The binder covered a surface of ParE, a plasmid stabilization protein from Pseudomonadaceae, where a strand near the start of the chain ran beside two helices. Leucine, isoleucine and valine side chains formed a hydrophobic patch there, bordered by polar and charged groups.

The target sequence was: MLTIALTDKAQSDLEGIHEYYATICGSVVANRIVIDVLGELESLRTFSGLGRRSEFPGVRELVLGRYPYAAPYRVKGDQVQVLRVLHHSMDR

The starting binder, a nanobody of 113 residues, was: DVQLQASGGGSVQAGGSLRLSCVASQNISKFFVMGWYRQVPGSQRERVALIFKDITSYAGSVEGRFTISRDNAKNSIYLQMNNLKPEDSAVYYCRALGKSTYWGQGTQVTVSS

Backbone model:
Amino acid sequence: MLTIALTDKAQSDLEGIHEYYATICGSVVANRIVIDVLGELESLRTFSGLGRRSEFPGVRELVLGRYPYAAPYRVKGDQVQVLRVLHHSMDR
Amino acid sequence: DVQLQASGGGSVQAGGSLRLSCVASQNISKFFVMGWYRQVPGSQRERVALIFKDITSYAGSVEGRFTISRDNAKNSIYLQMNNLKPEDSAVYYCRALGKSTYWGQGTQVTVSS
């Protein structure tokens, strides 16, 4: 089983998602959304090939099922490095 | 490098309580999320509880019985486990996620009927 790592940019993306939903739906909803997103990313520990190939060598992209985000990631050693968490309209 | 030290496991009768502690060697405010996982032999580690900012999240099997908390001054997270059941018996691990994943060593919880 691999381990998950979040780059500084991925952490910033998740903080931005949190701020966005906290503004429109309140902090309780925003916290739940971020926890749900993290839960979907955790599936990559077991199924690191789950994402589709991206246009960048060595990078795959997990399309999240519950929220309109995609997460480019790469496997490096025993880690799945989540590079970004981007809204679908920004990542196509 | 970050070290996590989990403690507080032991043997208890069904209905009893235990409190697990996890102390980090660095300031825990720098981690994006921390949590507790558990594992029985022959199975994958399963998530028990997560803490992110001021919100907690629990596996359905423990919701209402377990409480995760954080004390930044002591660089620690805790898992208060009430109304324990035999199916809660497992090795419990704390975890911190940021630029890398860090795991504590396990602490055994054994609940007898």

Every structure and every change in binding described here was computed, not measured. Residues were numbered sequentially along each chain, not by an antibody scheme, and the binder's three variable loops were called CDR1, CDR2 and CDR3. Each mutant was made from, and compared with, the parent sequence, meaning the best design up to that point. All substitutions were in the binder.

The first mutant combined F to Y at position 32, L to I at 97, K to Y at 99 and T to S at 101. In CDR1, F32 had rested against target L6, Q11, L14 and L38. In CDR3, L97 had touched target I4 and L6, K99 had paired with target D8, and T101 had met target T3 and the I4 backbone. Through these substitutions, predicted affinity fell. No reliable pose emerged, so the cause remained open.

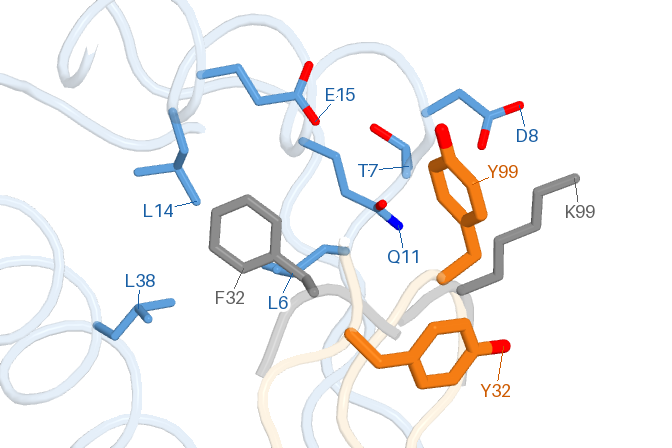
K to Y at 99 and F to Y at 32, overlaid on the parent pose, with old side chains gray, new ones orange and target residues, including D8, Q11 and L14, blue. Dashes in these pictures mark polar contacts in a single prediction; some don't hold up in repeat predictions, and the text doesn't count them.

Another mutant carried F to W at position 32, V to I at 33 and I to L at 55. F32 had occupied the hydrophobic patch, V33 had grazed target L38, and I55 in CDR2 had leaned on target N31. The set seemed to hurt modelled binding. The binder could not be placed with confidence, so crowding by the larger tryptophan was only a possibility.

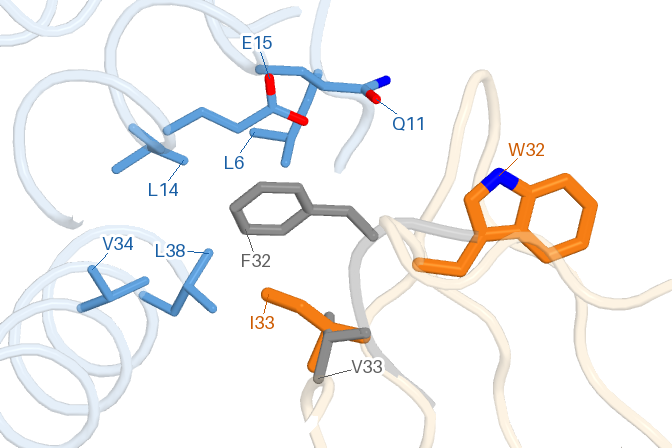
F to W at 32 and V to I at 33, overlaid near target L14, V34 and L38.

Next came F to M at position 32, I to L at 55, G to A at 98 and T to I at 101. Alongside the contacts already described, G98 had made a backbone-to-backbone hydrogen bond with target L6. Predicted binding was worse than that of the parent sequence. Without a dependable structure, the four effects could not be separated.

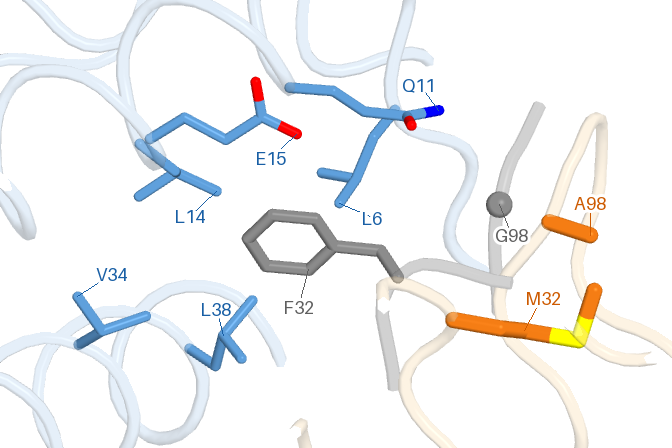
F to M at 32 and G to A at 98, overlaid near target L6, L14 and L38.

S to D at position 57 was tried with K to N at 99 and S to N at 100. S57 had touched target I35, K99 had formed a salt bridge with target D8, and S100 had hydrogen-bonded to target Q79. With these in place, the binder was predicted to outbind the parent sequence, and all three were carried forward. D57 and N100 kept the same partners, while N99 hydrogen-bonded to target Q11. Asparagine, both a donor and an acceptor, may have suited this polar rim, though no substitution was tested alone.

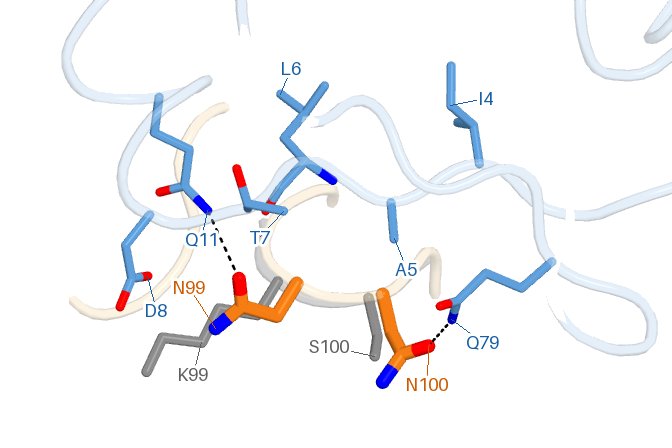
K to N at 99 and S to N at 100, with target D8, Q11 and Q79.

I to S at position 55 replaced a side chain that by then lay against target H18 and N31. Put simply, the binder was expected to stick more tightly, and this mutant became the parent sequence. S55 stayed against target N31 and added a hydrogen bond to it, suggesting that a small hydroxyl matched the amide better than a hydrocarbon did. Elsewhere, binder F32, V33 and Q44 gained packing on target V34, L38 and M1, respectively.

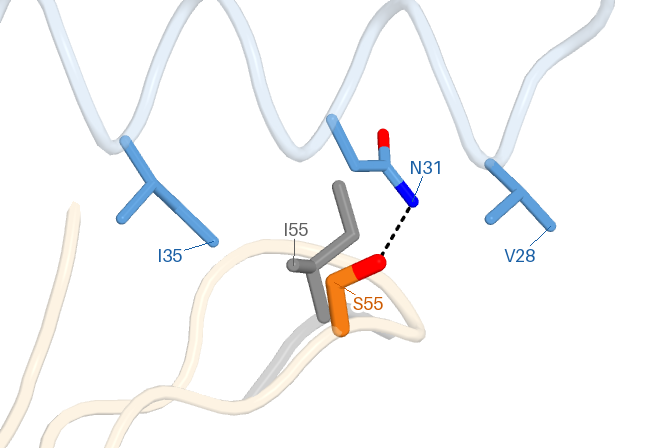
I to S at 55, with the old binder overlaid on the new pose near target V28, N31 and I35.

K to R at position 53 altered a CDR2 residue that had formed a salt bridge with target E15 and rested on target H18. The computed reading was a probable loss of affinity. R53 still reached H18, but the salt bridge was gone. That loss may have outweighed the easing of a like-charge approach between binder R95 and target R45. Conserving a charge did not guarantee conserving its interaction.

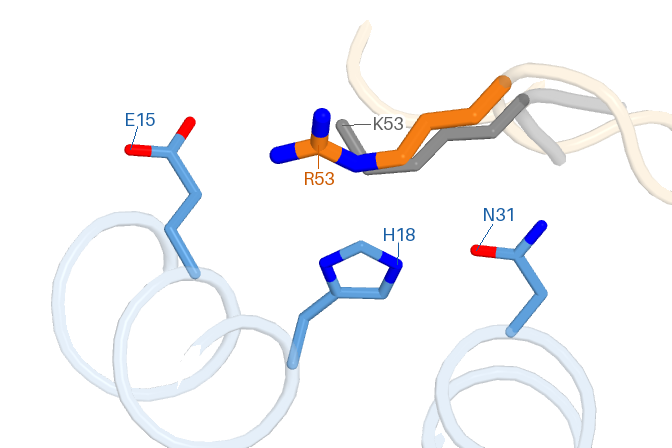
K to R at 53, with target E15, H18 and N31.

T to G at position 101 removed a side chain that had hydrogen-bonded to the backbone of target I4. Modified this way, the binder dropped in predicted affinity. G101 only brushed target T3, I4 and A5, and binder Q44 left target M1, although the same like-charge approach also disappeared. The missing hydroxyl, and perhaps a more flexible loop, likely loosened the hold on the strand.

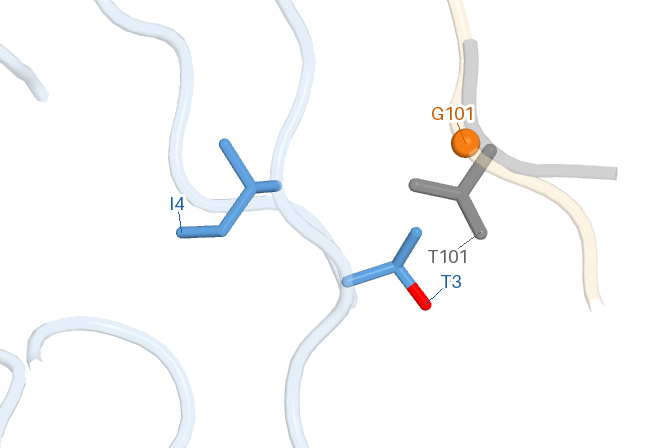
T to G at 101, with target T3 and I4.

K to S at position 53 came with D to W at 57 and T to Y at 101. In the parent sequence, K53 had paired with target E15, D57 with target R32, and T101 with the target I4 backbone. The combination seemed to hurt predicted binding severely. No trustworthy pose was found, but removing both charged partners while adding two bulky rings was a plausible cause.

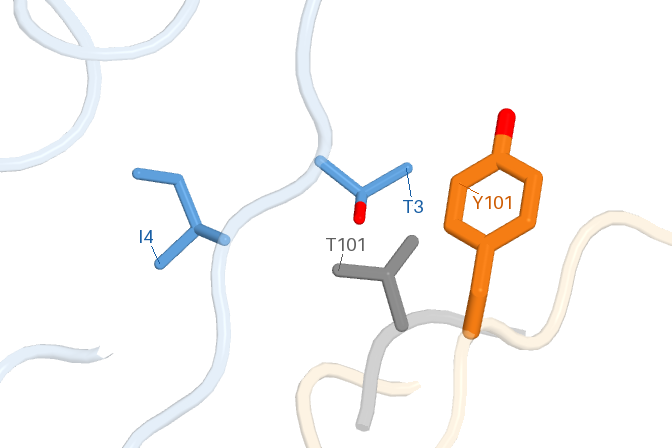
T to Y at 101, overlaid near target T3 and I4.

The following mutant had F to Y at position 32, L to I at 97, N to F at 99 and N to T at 100. F32 and L97 had covered the hydrophobic patch, N99 had hydrogen-bonded to target D8 and Q11, and N100 to target Q79. Computed binding was far worse than that of the parent sequence. The pose was too uncertain to explain why.

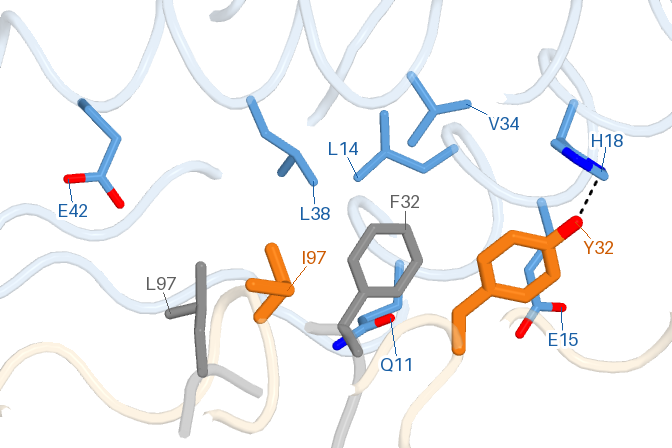
F to Y at 32 and L to I at 97, with target L14, V34 and L38.

N to L at position 99 changed only the residue that had bonded to target D8 and Q11. With leucine in place, the binder was predicted to underperform the parent sequence by a wide margin. Its new contacts could not be established. Leucine resembles asparagine in size, but its side chain cannot form hydrogen bonds, so polarity probably mattered here.

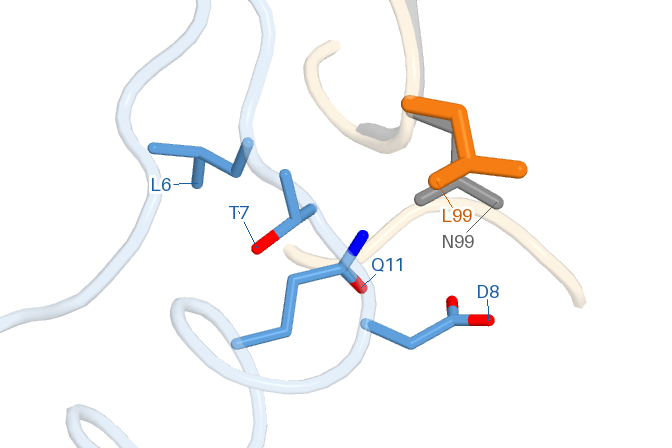
N to L at 99, with target L6, T7, D8 and Q11.

L to I at position 97 was then made alone, where leucine had nestled against target I4 and L6. In short, the modelled binder stuck much less tightly. I97 kept L6 but lost I4. Isoleucine branches closer to the backbone than leucine does, and that shape apparently fitted poorly despite similar size and hydrophobicity.

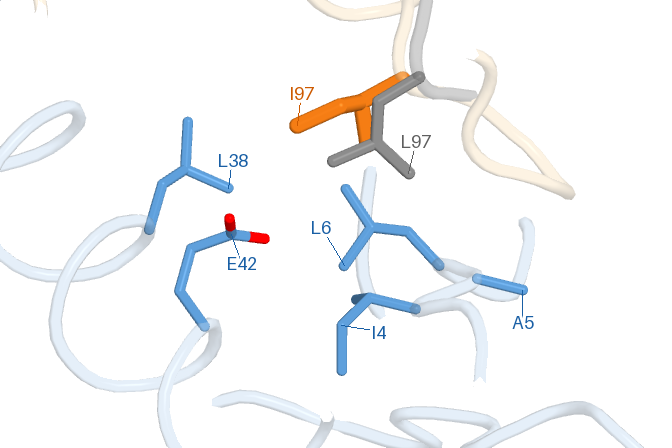
L to I at 97, with target I4, L6 and L38.

F to K at position 32 was combined with T to W at 56, N to L at 100 and T to F at 101. F32 had sat in the hydrophobic patch, the T56 backbone had bonded to target R32, and N100 and T101 had bonded to target Q79 and I4. The prediction pointed to a large loss of affinity. No credible pose resulted, although a charge among leucines and the removal of polar side chains could each have contributed.

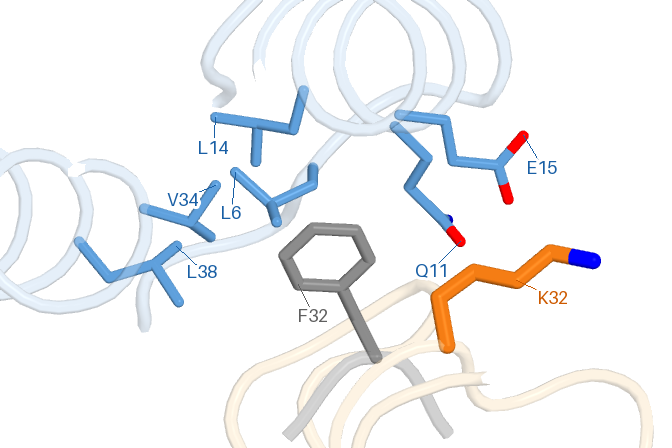
F to K at 32, with target L6, L14, V34 and L38.

Another set comprised L to Q at position 50, L to Y at 97, G to L at 98 and T to R at 101. L50 in CDR2 had touched target I35, and the other three had held the target strand at I4 and L6. With these modifications, expected affinity fell sharply. The binder's placement was unresolved, and three larger side chains may simply not have fitted along the strand.

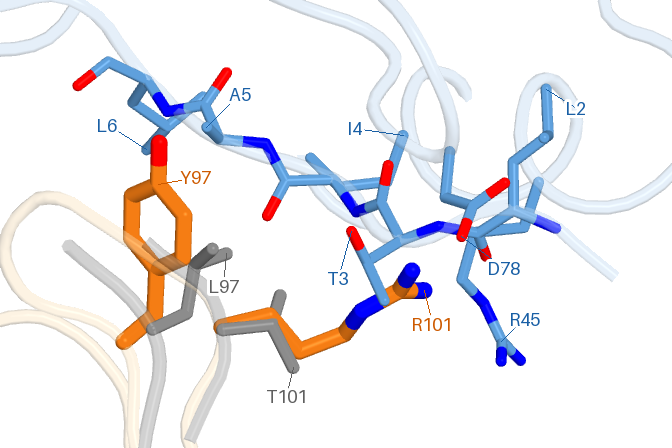
L to Y at 97 and T to R at 101, overlaid near target T3, I4 and L6.

F to P at position 52 accompanied S to I at 55 and N to R at 99. F52 in CDR2 had lain across target H18, N31, V34 and I35, while S55 had bonded to target N31, and N99 to target D8 and Q11. The trio seemed to damage computed binding badly. There was no firm pose to inspect, but an aromatic ring and two small polar groups had gone together.

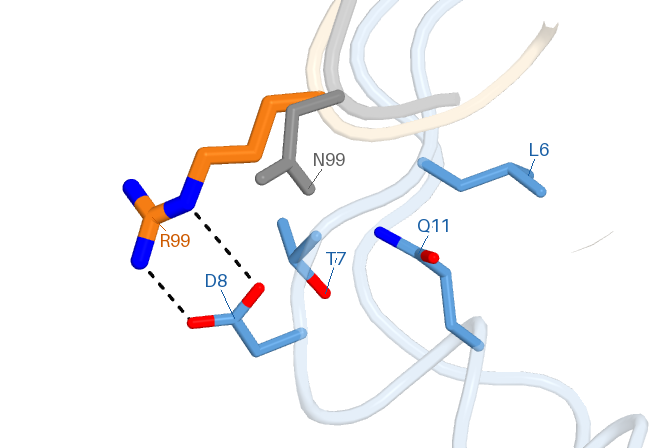
N to R at 99, with target D8 and Q11.

F to L at position 32 was joined by F to Q at 52, L to I at 97 and N to S at 99. The phenylalanines had covered the target helices, L97 the strand, and N99 the polar rim. Binding was predicted to be far poorer than that of the parent sequence. The pose was unreliable, and although isoleucine at 97 had been costly alone, the share of the others was unknown.

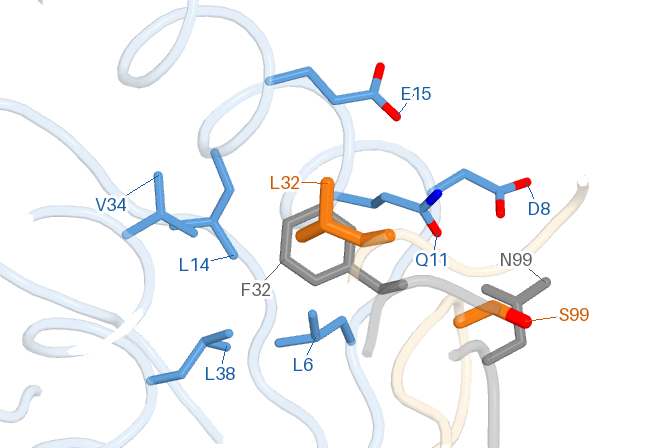
F to L at 32 and N to S at 99, with target D8, Q11, L14 and L38.

K to D at position 30 was made with S to I at 55, L to I at 97 and T to S at 101. K30 in CDR1 had lacked a stable partner, whereas S55 had met target N31, and L97 and T101 the target strand. Carrying these, the modelled binder appeared to fall far short of the parent sequence. I55 touched target H18 and N31 without the hydrogen bond, I97 again missed target I4, and binder F32 lost target V34 and L38. S101 kept the I4 bond, and both it and N99 gained hydrogen bonds involving backbone atoms, which apparently could not offset the losses.

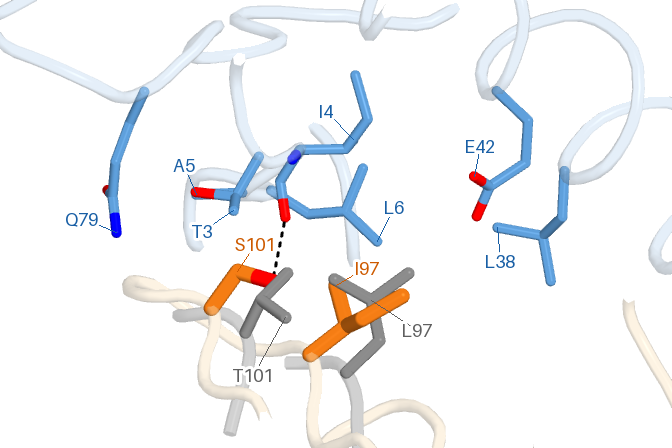
L to I at 97 and T to S at 101, with target I4, A5, L6 and Q79.

L to I at position 50 altered a side chain resting on target I35. Put plainly, the binder was expected to stick about as before, and the parent sequence was retained. I50 still touched I35, so this contact seemed less sensitive to branching than the one at position 97.

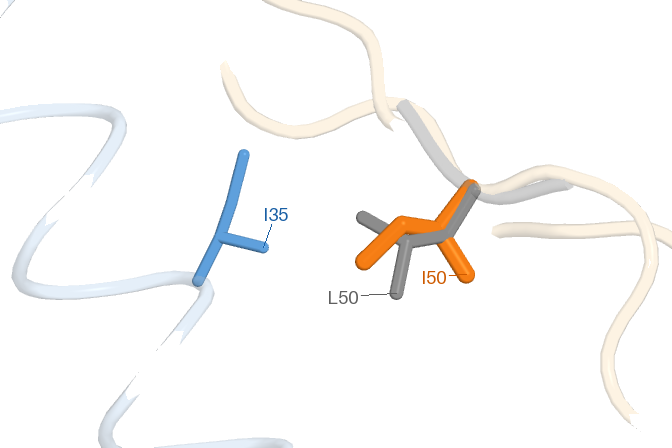
L to I at 50, with target I35.

V to A at position 33 came with F to Y at 52, K to R at 53 and R to M at 95. V33 had touched target L38, F52 had spanned the helices, and K53 had paired with target E15. R95 in CDR3 had formed a salt bridge with target E42 while lying close to the positive target R45. The computed reading was a probable gain in affinity, and all four were kept.

Y52 preserved the ring's packing and added a hydrogen bond to target E15. This time R53 held the E15 salt bridge, bonded to target H18 and touched target N31. A33 only grazed target L38, and M95 had no lasting contact, giving up both an attraction and a repulsion. In the binder's framework, Y37 bonded to target E42, Q44 bonded to target T46, and R45 packed against target M1. No single substitution could be credited, but arginine at 53, unfavorable alone, seemed to depend on its neighbors.

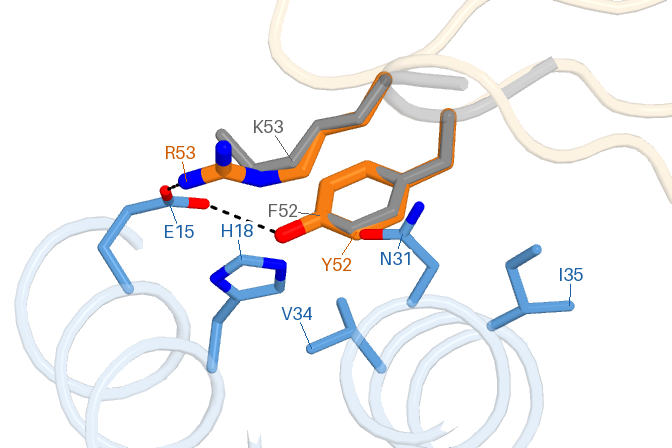
F to Y at 52 and K to R at 53, with target E15, H18, N31 and V34.

That mutant was the best design overall, with a confidently modelled interface and far better predicted binding than the start. Its sequence was: DVQLQASGGGSVQAGGSLRLSCVASQNISKFFAMGWYRQVPGSQRERVALIYRDSTDYAGSVEGRFTISRDNAKNSIYLQMNNLKPEDSAVYYCMALGNNTYWGQGTQVTVSS

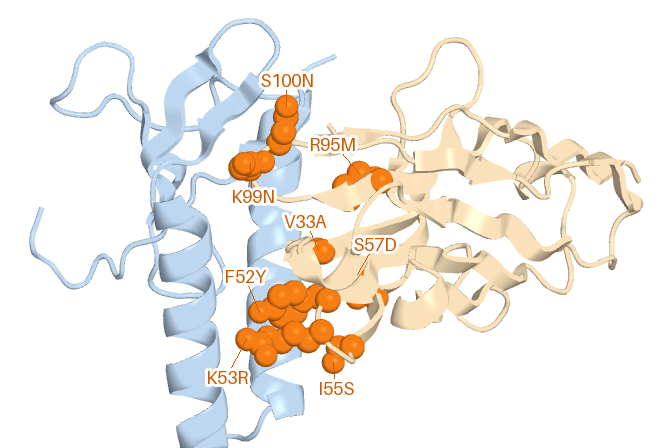
The whole final complex, with the target pale blue, the binder pale orange and side chains that differed from the start as orange spheres.

Taken together, the predictions favored a closely fitted hydrophobic center: binder F32 against target L6, L14, V34 and L38, leucine at 97 against target I4 and L6, an aromatic ring at 52 across the helices, and leucine or isoleucine at 50 on target I35. Along the target strand, they favored keeping binder G98 and T101 to hydrogen-bond with its backbone.

Around that center, they favored matched polar partners: binder S55 for target N31, D57 for target R32, N100 for target Q79, and Y52 with R53 for target E15 and H18, accompanied by A33 and an uncharged M95. Of these, only S55 had shown a gain alone. Asparagine was also preferred at 99, although its hydrogen bonds were not evident in the final model. The predictions argued against isoleucine at 97, leucine at 99, glycine at 101 and arginine introduced alone at 53. Every mutant that replaced F32 also fared worse, always with other substitutions present, so keeping that phenylalanine was the cautious choice.